# Reading an antibody interface on a YCII-related protein

The starting design is an antibody Fv that sits against a helix, and the loop following it, on a YCII-related domain-containing protein from Bacteroidota.

Target: MNNNSDEQISTASSKAGLKQMFFILWTMGENFPAKKTFTSTELSRHESYLRQAFREGKLLMAALFENGSGIITLVEAENEIEVQKFVRTNPDVVDKKLSARIKACKPVYWKNYQT

Starting Fv: VH: QVQLQESGPGLVAPSQSLSITCTVSGFSITGYAVNWVRQPPGKGLEWLGMIRRNGKTFYNSALKSRLSISKDNSKSQVFLKMNSLHTDDTARYYCARDGIDSFEYWGQGTTLTVSS VL: DIVLTQSPASLSASVGETVTITCRASGNIGNFLAWYQQKQGKSPQLLVYSASRLADGVPSRFSGSGSGTQYSLKINSLQPEDFGSYYCQHQGMTYDTFGGGTKLEIK

This is the structural model for those sequences.
Amino acid sequence: MNNNSDEQISTASSKAGLKQMFFILWTMGENFPAKKTFTSTELSRHESYLRQAFREGKLLMAALFENGSGIITLVEAENEIEVQKFVRTNPDVVDKKLSARIKACKPVYWKNYQT
Amino acid sequence: QVQLQESGPGLVAPSQSLSITCTVSGFSITGYAVNWVRQPPGKGLEWLGMIRRNGKTFYNSALKSRLSISKDNSKSQVFLKMNSLHTDDTARYYCARDGIDSFEYWGQGTTLTVSS
Amino acid sequence: DIVLTQSPASLSASVGETVTITCRASGNIGNFLAWYQQKQGKSPQLLVYSASRLADGVPSRFSGSGSGTQYSLKINSLQPEDFGSYYCQHQGMTYDTFGGGTKLEIK
């Protein structure tokens, strides 16, 4: 019994060639706005950056932590060098408002959600 | 230098199919989304659809049944196909590259006239 | 889907005046709004992205503002080269929409 909605990555990703997946944990950097959370309008450049990544198909998932302390994203890239560049070119990382940690990953269980 | 250039048939009869090519240079279509937009004479801009870096497509819901967007990464080309043309499809057709909250680069556009 | 309503549909103004064009969204669109200038016979050119950020090379007499559902493009000290049509645009996650446009005529 193979229910594709619960465990599968889109076949469109495999058509684009061999890709890897990376989690990126975005957290507060040294210049993070005082008394703000990741829902603050002061981080609108980061929000726009992730929206562009989603529209172009690089960003597969983004989730805010409920306590406002960070965002975790899943991105598709050819290699870690591409992901490091993606992190470094984020305007809020350039401004040191955000910090990021990258972890290569392989999906094990995947449940389809609304895209 | 980022450039997009549209080319198409110019004049097409009603009920026929349209094929327009967007040829790009200065960037890779494996790294950016490309959009199609049209503008009827004297009227505003209408988004038609987009193709993601991985080939996934999305369309204007009102036109979806007649549209097909595809690409050839090795030729740096994006294709728009539209079936069952009517005179209302007469417009200038543009391709544009996605940017931050916007379309950052546009082609010059190519005019399609649908005339019996 | 989001609908954008621009006003006014057309506008005449003199060189040196300040004009404001508005764009109203049918729902909250945050900062995800762009403004374009289109001169007759030419492609649209990006003026403003992310509601208020000027694109490279755009003169500082242009400014965008607004949030939520109400947005404005302001042109200070209008110049002869500013005539043409102006469009707002919202980029959704998997769709895009444009306002109906505003024609700006210089006296």

The structures are computed, and so is every verdict on whether a change helps, hurts or preserves binding; nothing is measured. Numbering runs sequentially along each chain. Antibody residues carry VH or VL, and unprefixed residues belong to the target.

Both CDR3 loops converge on R55, which forms salt bridges with VH D98 and VL D96. VL covers R51 and F54, while CDR-H2 reaches E56 through K58. Each mutant is built on and compared with the template, meaning the best design so far.

## The R51/F54 patch and the heavy-chain loops

The first mutant pairs VL N31I with VL M93L. VL N31 grazes S44, and VL M93 rests against R51 and F54. In this model, the pair appears to leave the Fv better at binding, and it becomes the template. The isoleucine brushes S44 and S48, while the leucine keeps methionine's partners. A less flexible hydrophobe may suit that patch, but neither mutation is tested alone.

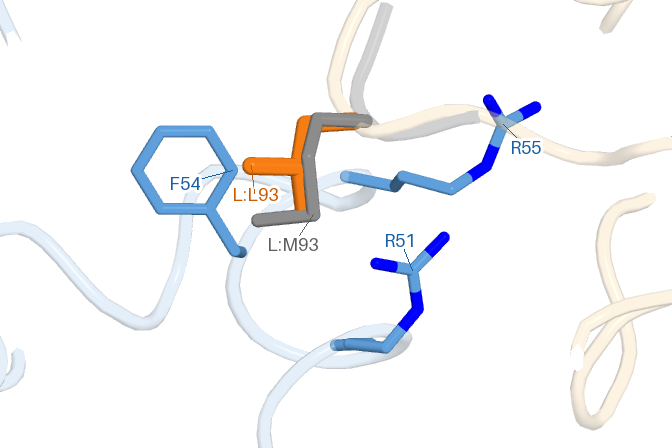
VL M93L beside R51, F54 and R55, with the old side chain gray, the new one orange and target residues blue. These views use one predicted model apiece and draw its polar contacts as dashes; only those that persist from model to model count as bonds in the text.

Next come VH R53V, VH I100Y and VL D96E. VH R53 bridges to E82 and hydrogen-bonds to the E56 and E76 backbones, VH I100 leans on Q52, and VL D96 pairs with R55. This variant's predicted engagement fades sharply, and no reliable pose emerges. Valine cannot replace arginine's charge or reach, though the bulky tyrosine or longer acid could also be responsible.

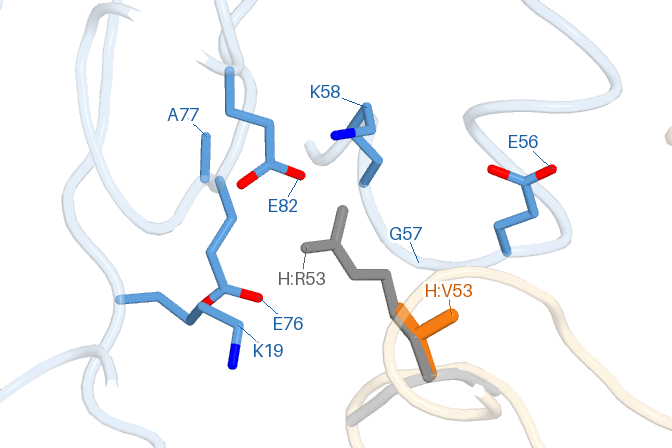
VH R53V laid onto the template's pose, near E56, K58, E76 and E82.

VH D101N, VL T94S and VL Y95S go in together. VH D101 hydrogen-bonds to S48, VL T94 skims F54 and R55, and VL Y95 has a backbone hydrogen bond with R55. The set seems to diminish predicted affinity greatly. Asparagine keeps the S48 bond, but the VL Y95 bond disappears, as does VH R52's bond to F54. Losing an acid on this arginine-bearing helix may contribute.

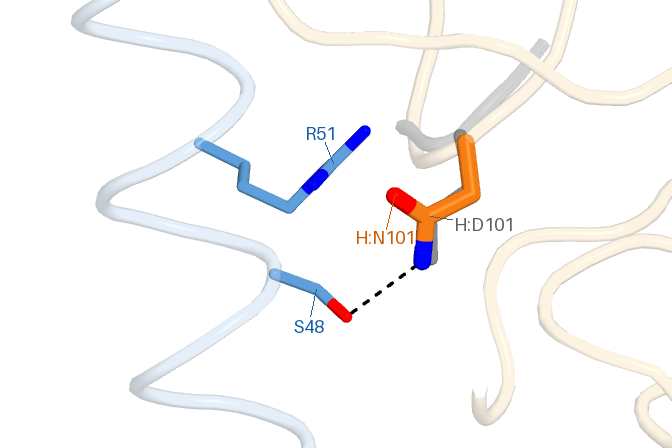
VH D101N with S48 and R51.

VH D101S with VL L93D changes the S48 partner and the leucine covering R51 and F54. Here's my read on the prediction: probably a large loss in affinity. The model cannot place this Fv with confidence. Aspartate is presumably a poor neighbor for the F54 ring, and serine removes a charge on the VH side.

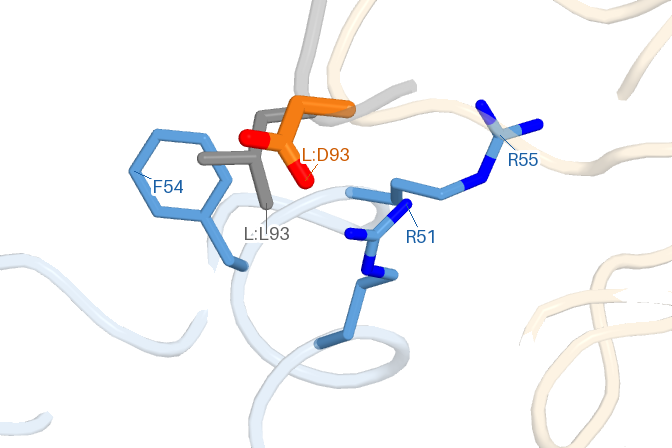
VL L93D with R51, F54 and R55.

Now take VH G99Y, VL I31V and VL L93P. VH G99 lightly meets Q52, VL I31 brushes S44 and S48, and VL L93 covers R51 and F54. In this model, the mutant appears no better or worse at binding, so the template stays. Proline keeps both partners, valine settles against S44, and tyrosine adds little, while VH I100 slips off Q52. A compact nonpolar residue may be enough at VL 93.

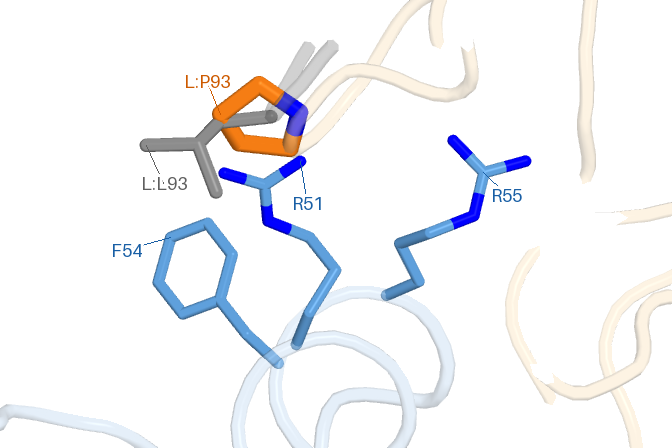
VL L93P with R51, F54 and R55.

## CDR-L3 and the helix face

VH Y32S accompanies VL Q91P and VL Y95V. VH Y32 grazes Q52 and E56; VL Q91 has a backbone bond with R51 and leans on R55; VL Y95 has its backbone bond with R55. Predicted engagement likely remains steady, and the template is kept. Proline preserves the R51 bond, but valine loses contact, and VH N35 and VH M50 let go of R55. VH R52 now lies against R55, perhaps compensating. The VL Y95 bond looks dispensable here.

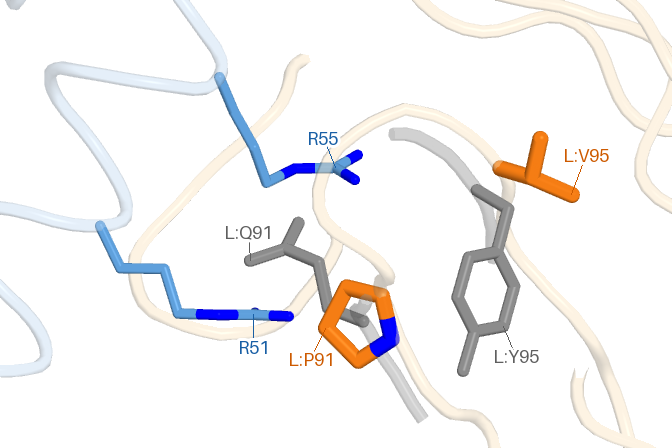
VL Q91P and VL Y95V with R51 and R55.

VL L93I and VL Y95E again alter the R51/F54 contact and that bond to R55. The pair seems to diminish modelled affinity. Isoleucine retains leucine's partners, whereas glutamate finds no lasting one, and VH R52 shifts from G57 toward R55. The contacts don't clearly explain the drop, but an extra acid near R55 evidently does not guarantee a salt bridge.

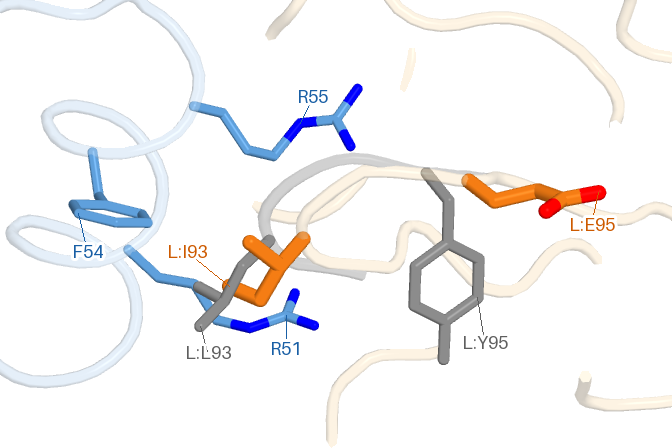
VL L93I and VL Y95E with R51, F54 and R55.

VL F32K and VL L93E replace the ring lying against E47 and R51, and the leucine on R51 and F54. My read on the computed result: probably a steep loss in affinity. No dependable pose is found. Both mutations put charge where nonpolar groups flank R51, which plausibly costs packing and makes burial harder.

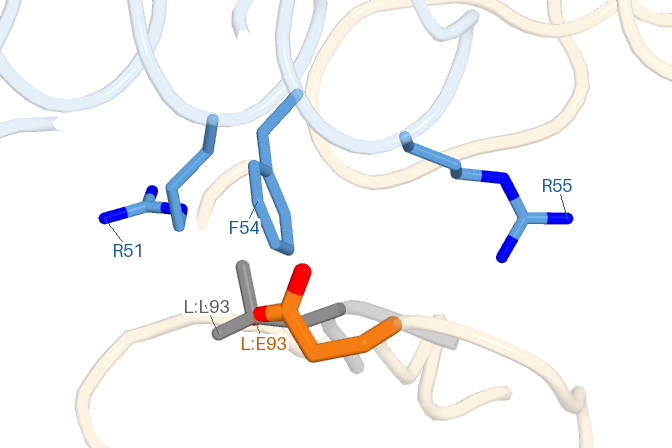
VL L93E with R51, F54 and R55.

The next mutant is VH D101V with VL G92S. The aspartate bonds to S48, and the glycine has a backbone bond with R55. In this model, the pair appears to leave the Fv far worse at binding, without a trustworthy pose. Valine's side chain cannot hydrogen-bond, and even serine might crowd or reshape the loop beside R55.

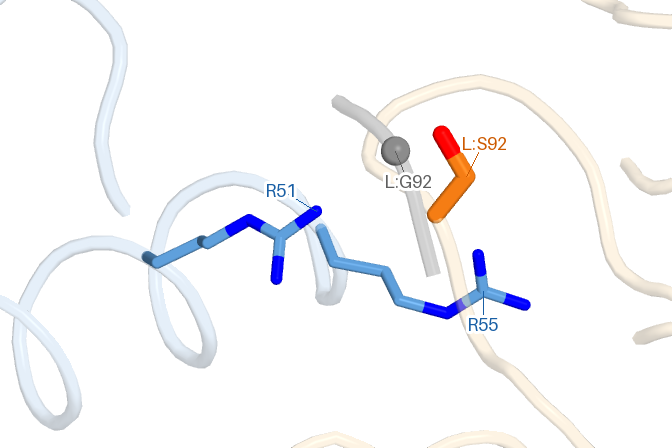
VL G92S with R51 and R55.

VH D101T and VL F32D remove the S48-bonding acid and the ring on E47 and R51. This variant's modelled engagement fades severely. The new aspartate does bond to S48 and form a salt bridge with R51, but threonine only skims S48 and Q52, and VL Q91 loses its R51 bond. Apparently those new polar contacts cannot pay for what is removed.

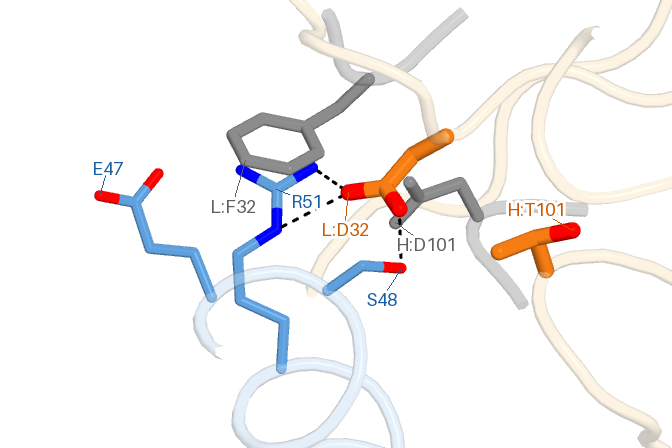
VL F32D and VH D101T with E47, S48 and R51.

## The heavy chain around Q52 to G57

VH R52K is combined with VH D101N. VH R52 bonds to the F54 and R55 backbones and lies along E56 and G57, while VH D101 bonds to S48. The pair seems to cut predicted affinity heavily. Lysine keeps the F54 bond but not the R55 one; asparagine again holds S48. Arginine's broad hydrogen-bonding head, aspartate's charge, or both may be what is missing.

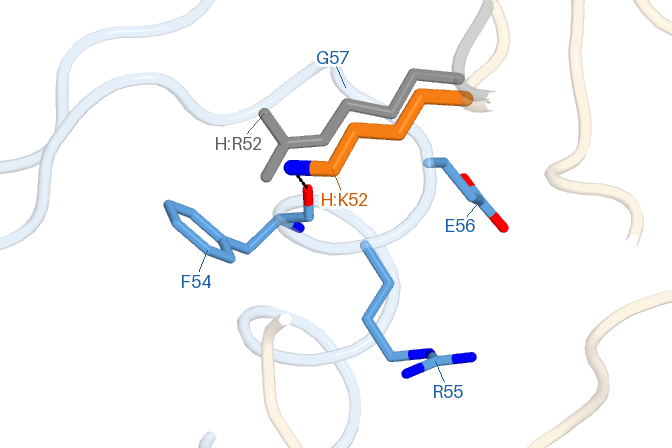
VH R52K with F54, R55, E56 and G57.

VH R52E, VL F32M and VL G92E change that same arginine, the ring on E47 and R51, and the glycine bonded to R55. My read on the model: probably a major loss in affinity. The pose becomes uncertain. Glutamate cannot donate hydrogen bonds to backbone carbonyls and would sit near E56, although either VL mutation could add to the damage.

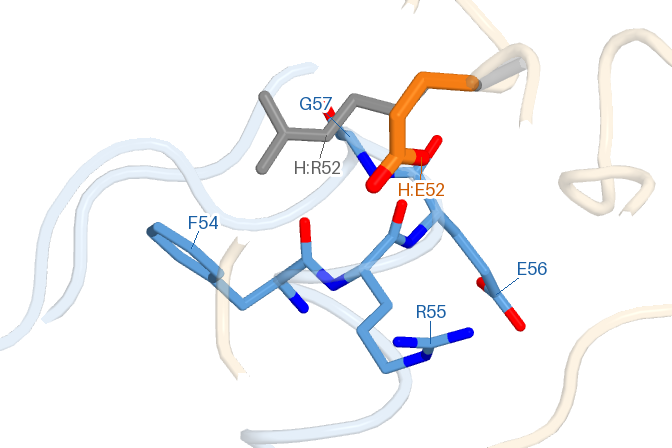
VH R52E laid onto the template's pose, with F54, R55, E56 and G57.

Then come VH G31N, VH Y32S and VH I100T. VH G31 grazes E56, VH Y32 grazes Q52 and E56, and VH I100 leans on Q52. In this model, the trio appears to leave the Fv better at binding, and it becomes the new template. Asparagine and serine brush E56, threonine brushes S48 and Q52, and VH A33 settles against E56. Modest polar side chains may suit this polar rim, but the small contact changes single out no mutation.

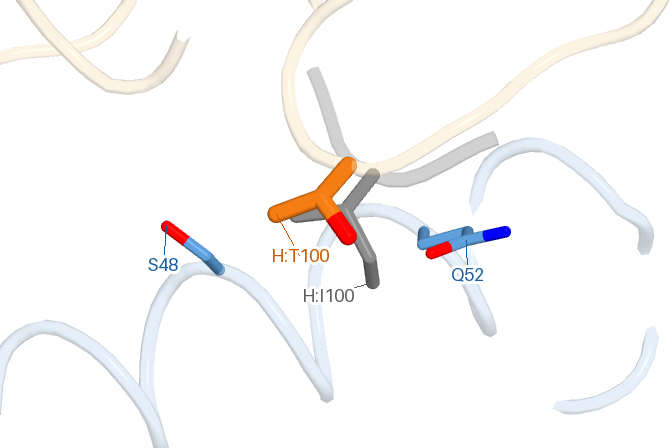
VH I100T with S48 and Q52.

## The rim and the central contacts

VH F58Q, VL F32V and VL L93Y follow. VH F58 has no lasting target contact, while the two VL residues share R51 and reach E47 and F54, respectively. Predicted engagement likely fades. Glutamine still finds no partner, valine keeps only R51, and tyrosine only F54. VH D101 gains a salt bridge with R51 and VH T100 bonds to Q52, but VH R52's bond to F54 and VL Y95's to R55 go. Poorer packing around R51 may outweigh the gains.

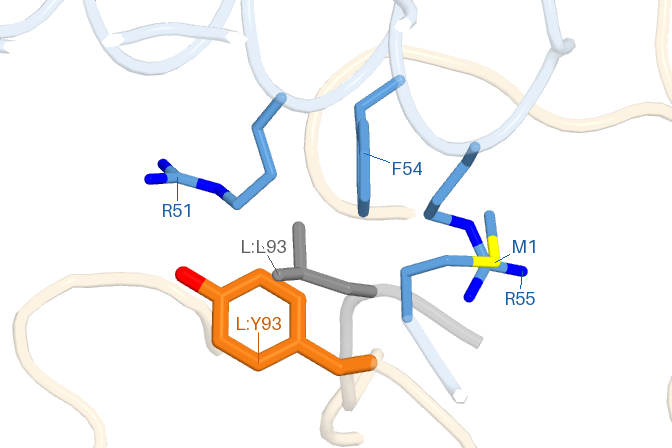
VL L93Y with M1, R51, F54 and R55.

In VH N54D, VH F58N and VL S50R, neither original VH residue steadily contacts the target, and VL S50 only skims S48. The set seems to diminish computed affinity. Aspartate lands near E76, arginine grazes S44, R45 and S48, and asparagine stays unengaged. VH T100 gains contacts, but VH N35's bond to R55 and VH R52's to F54 are lost. Like-charge repulsion at E76, and possibly R45, is a reasonable suspect.

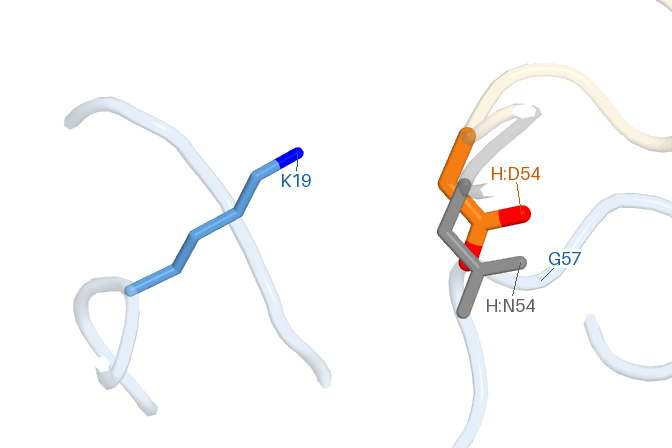
VH N54D with K19 and G57.

VH R52L, VL Q91Y and VL G92D alter the arginine holding the F54 and R55 backbones, and the VL residues whose backbones bond with R51 and R55. My read on the prediction: probably a very large drop in affinity. No convincing pose results. Leucine cannot reproduce arginine's bonds, and the larger VL side chains may distort CDR-L3.

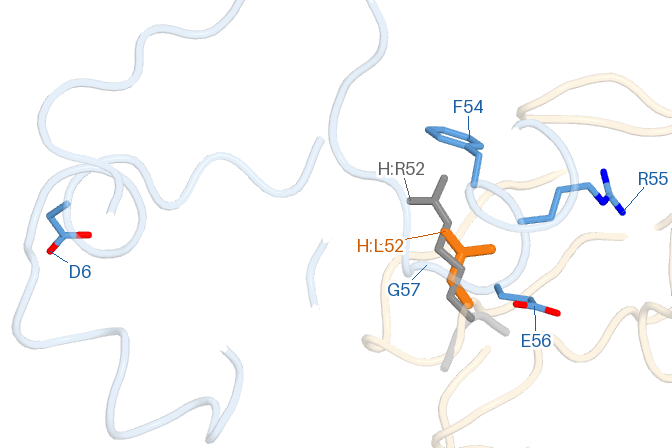
VH R52L with D6 and F54 through G57.

VH S32P, VH D98T and VL F32L replace a light E56 contact, a salt bridge with R55 and the ring on E47 and R51. In this model, they appear to leave the Fv much worse at binding, with no well-defined pose. Losing the salt bridge is a plausible cause, though proline could strain CDR-H1 and leucine lacks the flat aromatic face.

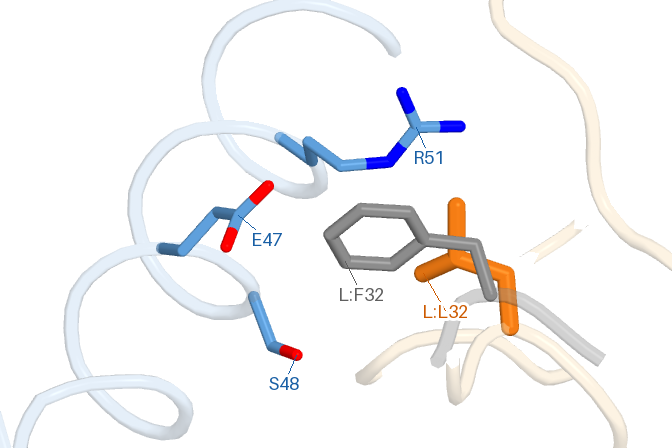
VL F32L with E47, S48 and R51.

## What the target wants

The best design carries VL N31I and VL M93L plus VH G31N, VH Y32S and VH I100T. It is predicted to bind better than the start, with moderate confidence in the interface.

Final Fv: VH: QVQLQESGPGLVAPSQSLSITCTVSGFSITNSAVNWVRQPPGKGLEWLGMIRRNGKTFYNSALKSRLSISKDNSKSQVFLKMNSLHTDDTARYYCARDGTDSFEYWGQGTTLTVSS VL: DIVLTQSPASLSASVGETVTITCRASGNIGIFLAWYQQKQGKSPQLLVYSASRLADGVPSRFSGSGSGTQYSLKINSLQPEDFGSYYCQHQGLTYDTFGGGTKLEIK

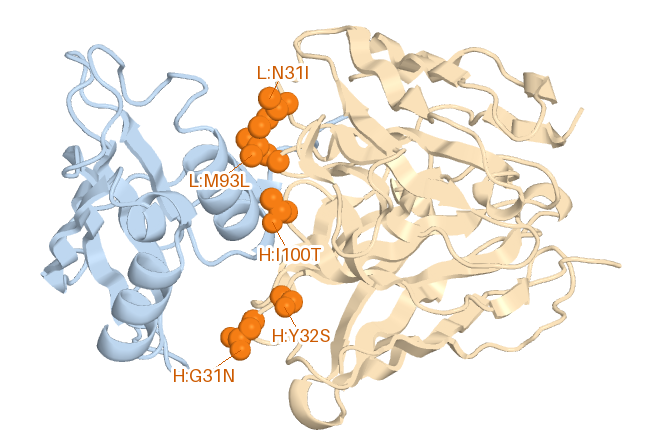
The final complex, with the target pale blue, the Fv pale orange and side chains that differ from the start as orange spheres.

The predictions favor surrounding R55 with aspartates at VH 98 and VL 96, with glycine at VL 92 keeping its backbone bond. They favor arginine at VH 52 for the F54/R55 backbone and at VH 53 for E82, and aspartate at VH 101 beside S48. The R51 patch appears to want phenylalanine at VL 32 and a compact hydrophobe such as leucine at VL 93. The rim near Q52 and E56 accepts modest polar residues.

They argue against charges at VL 32 or VL 93, side chains at VL 92, neutralizing VH 101, and like charges near E76 or R45. Since every mutant combines mutations, these preferences are inferences, strongest where several substitutions agree.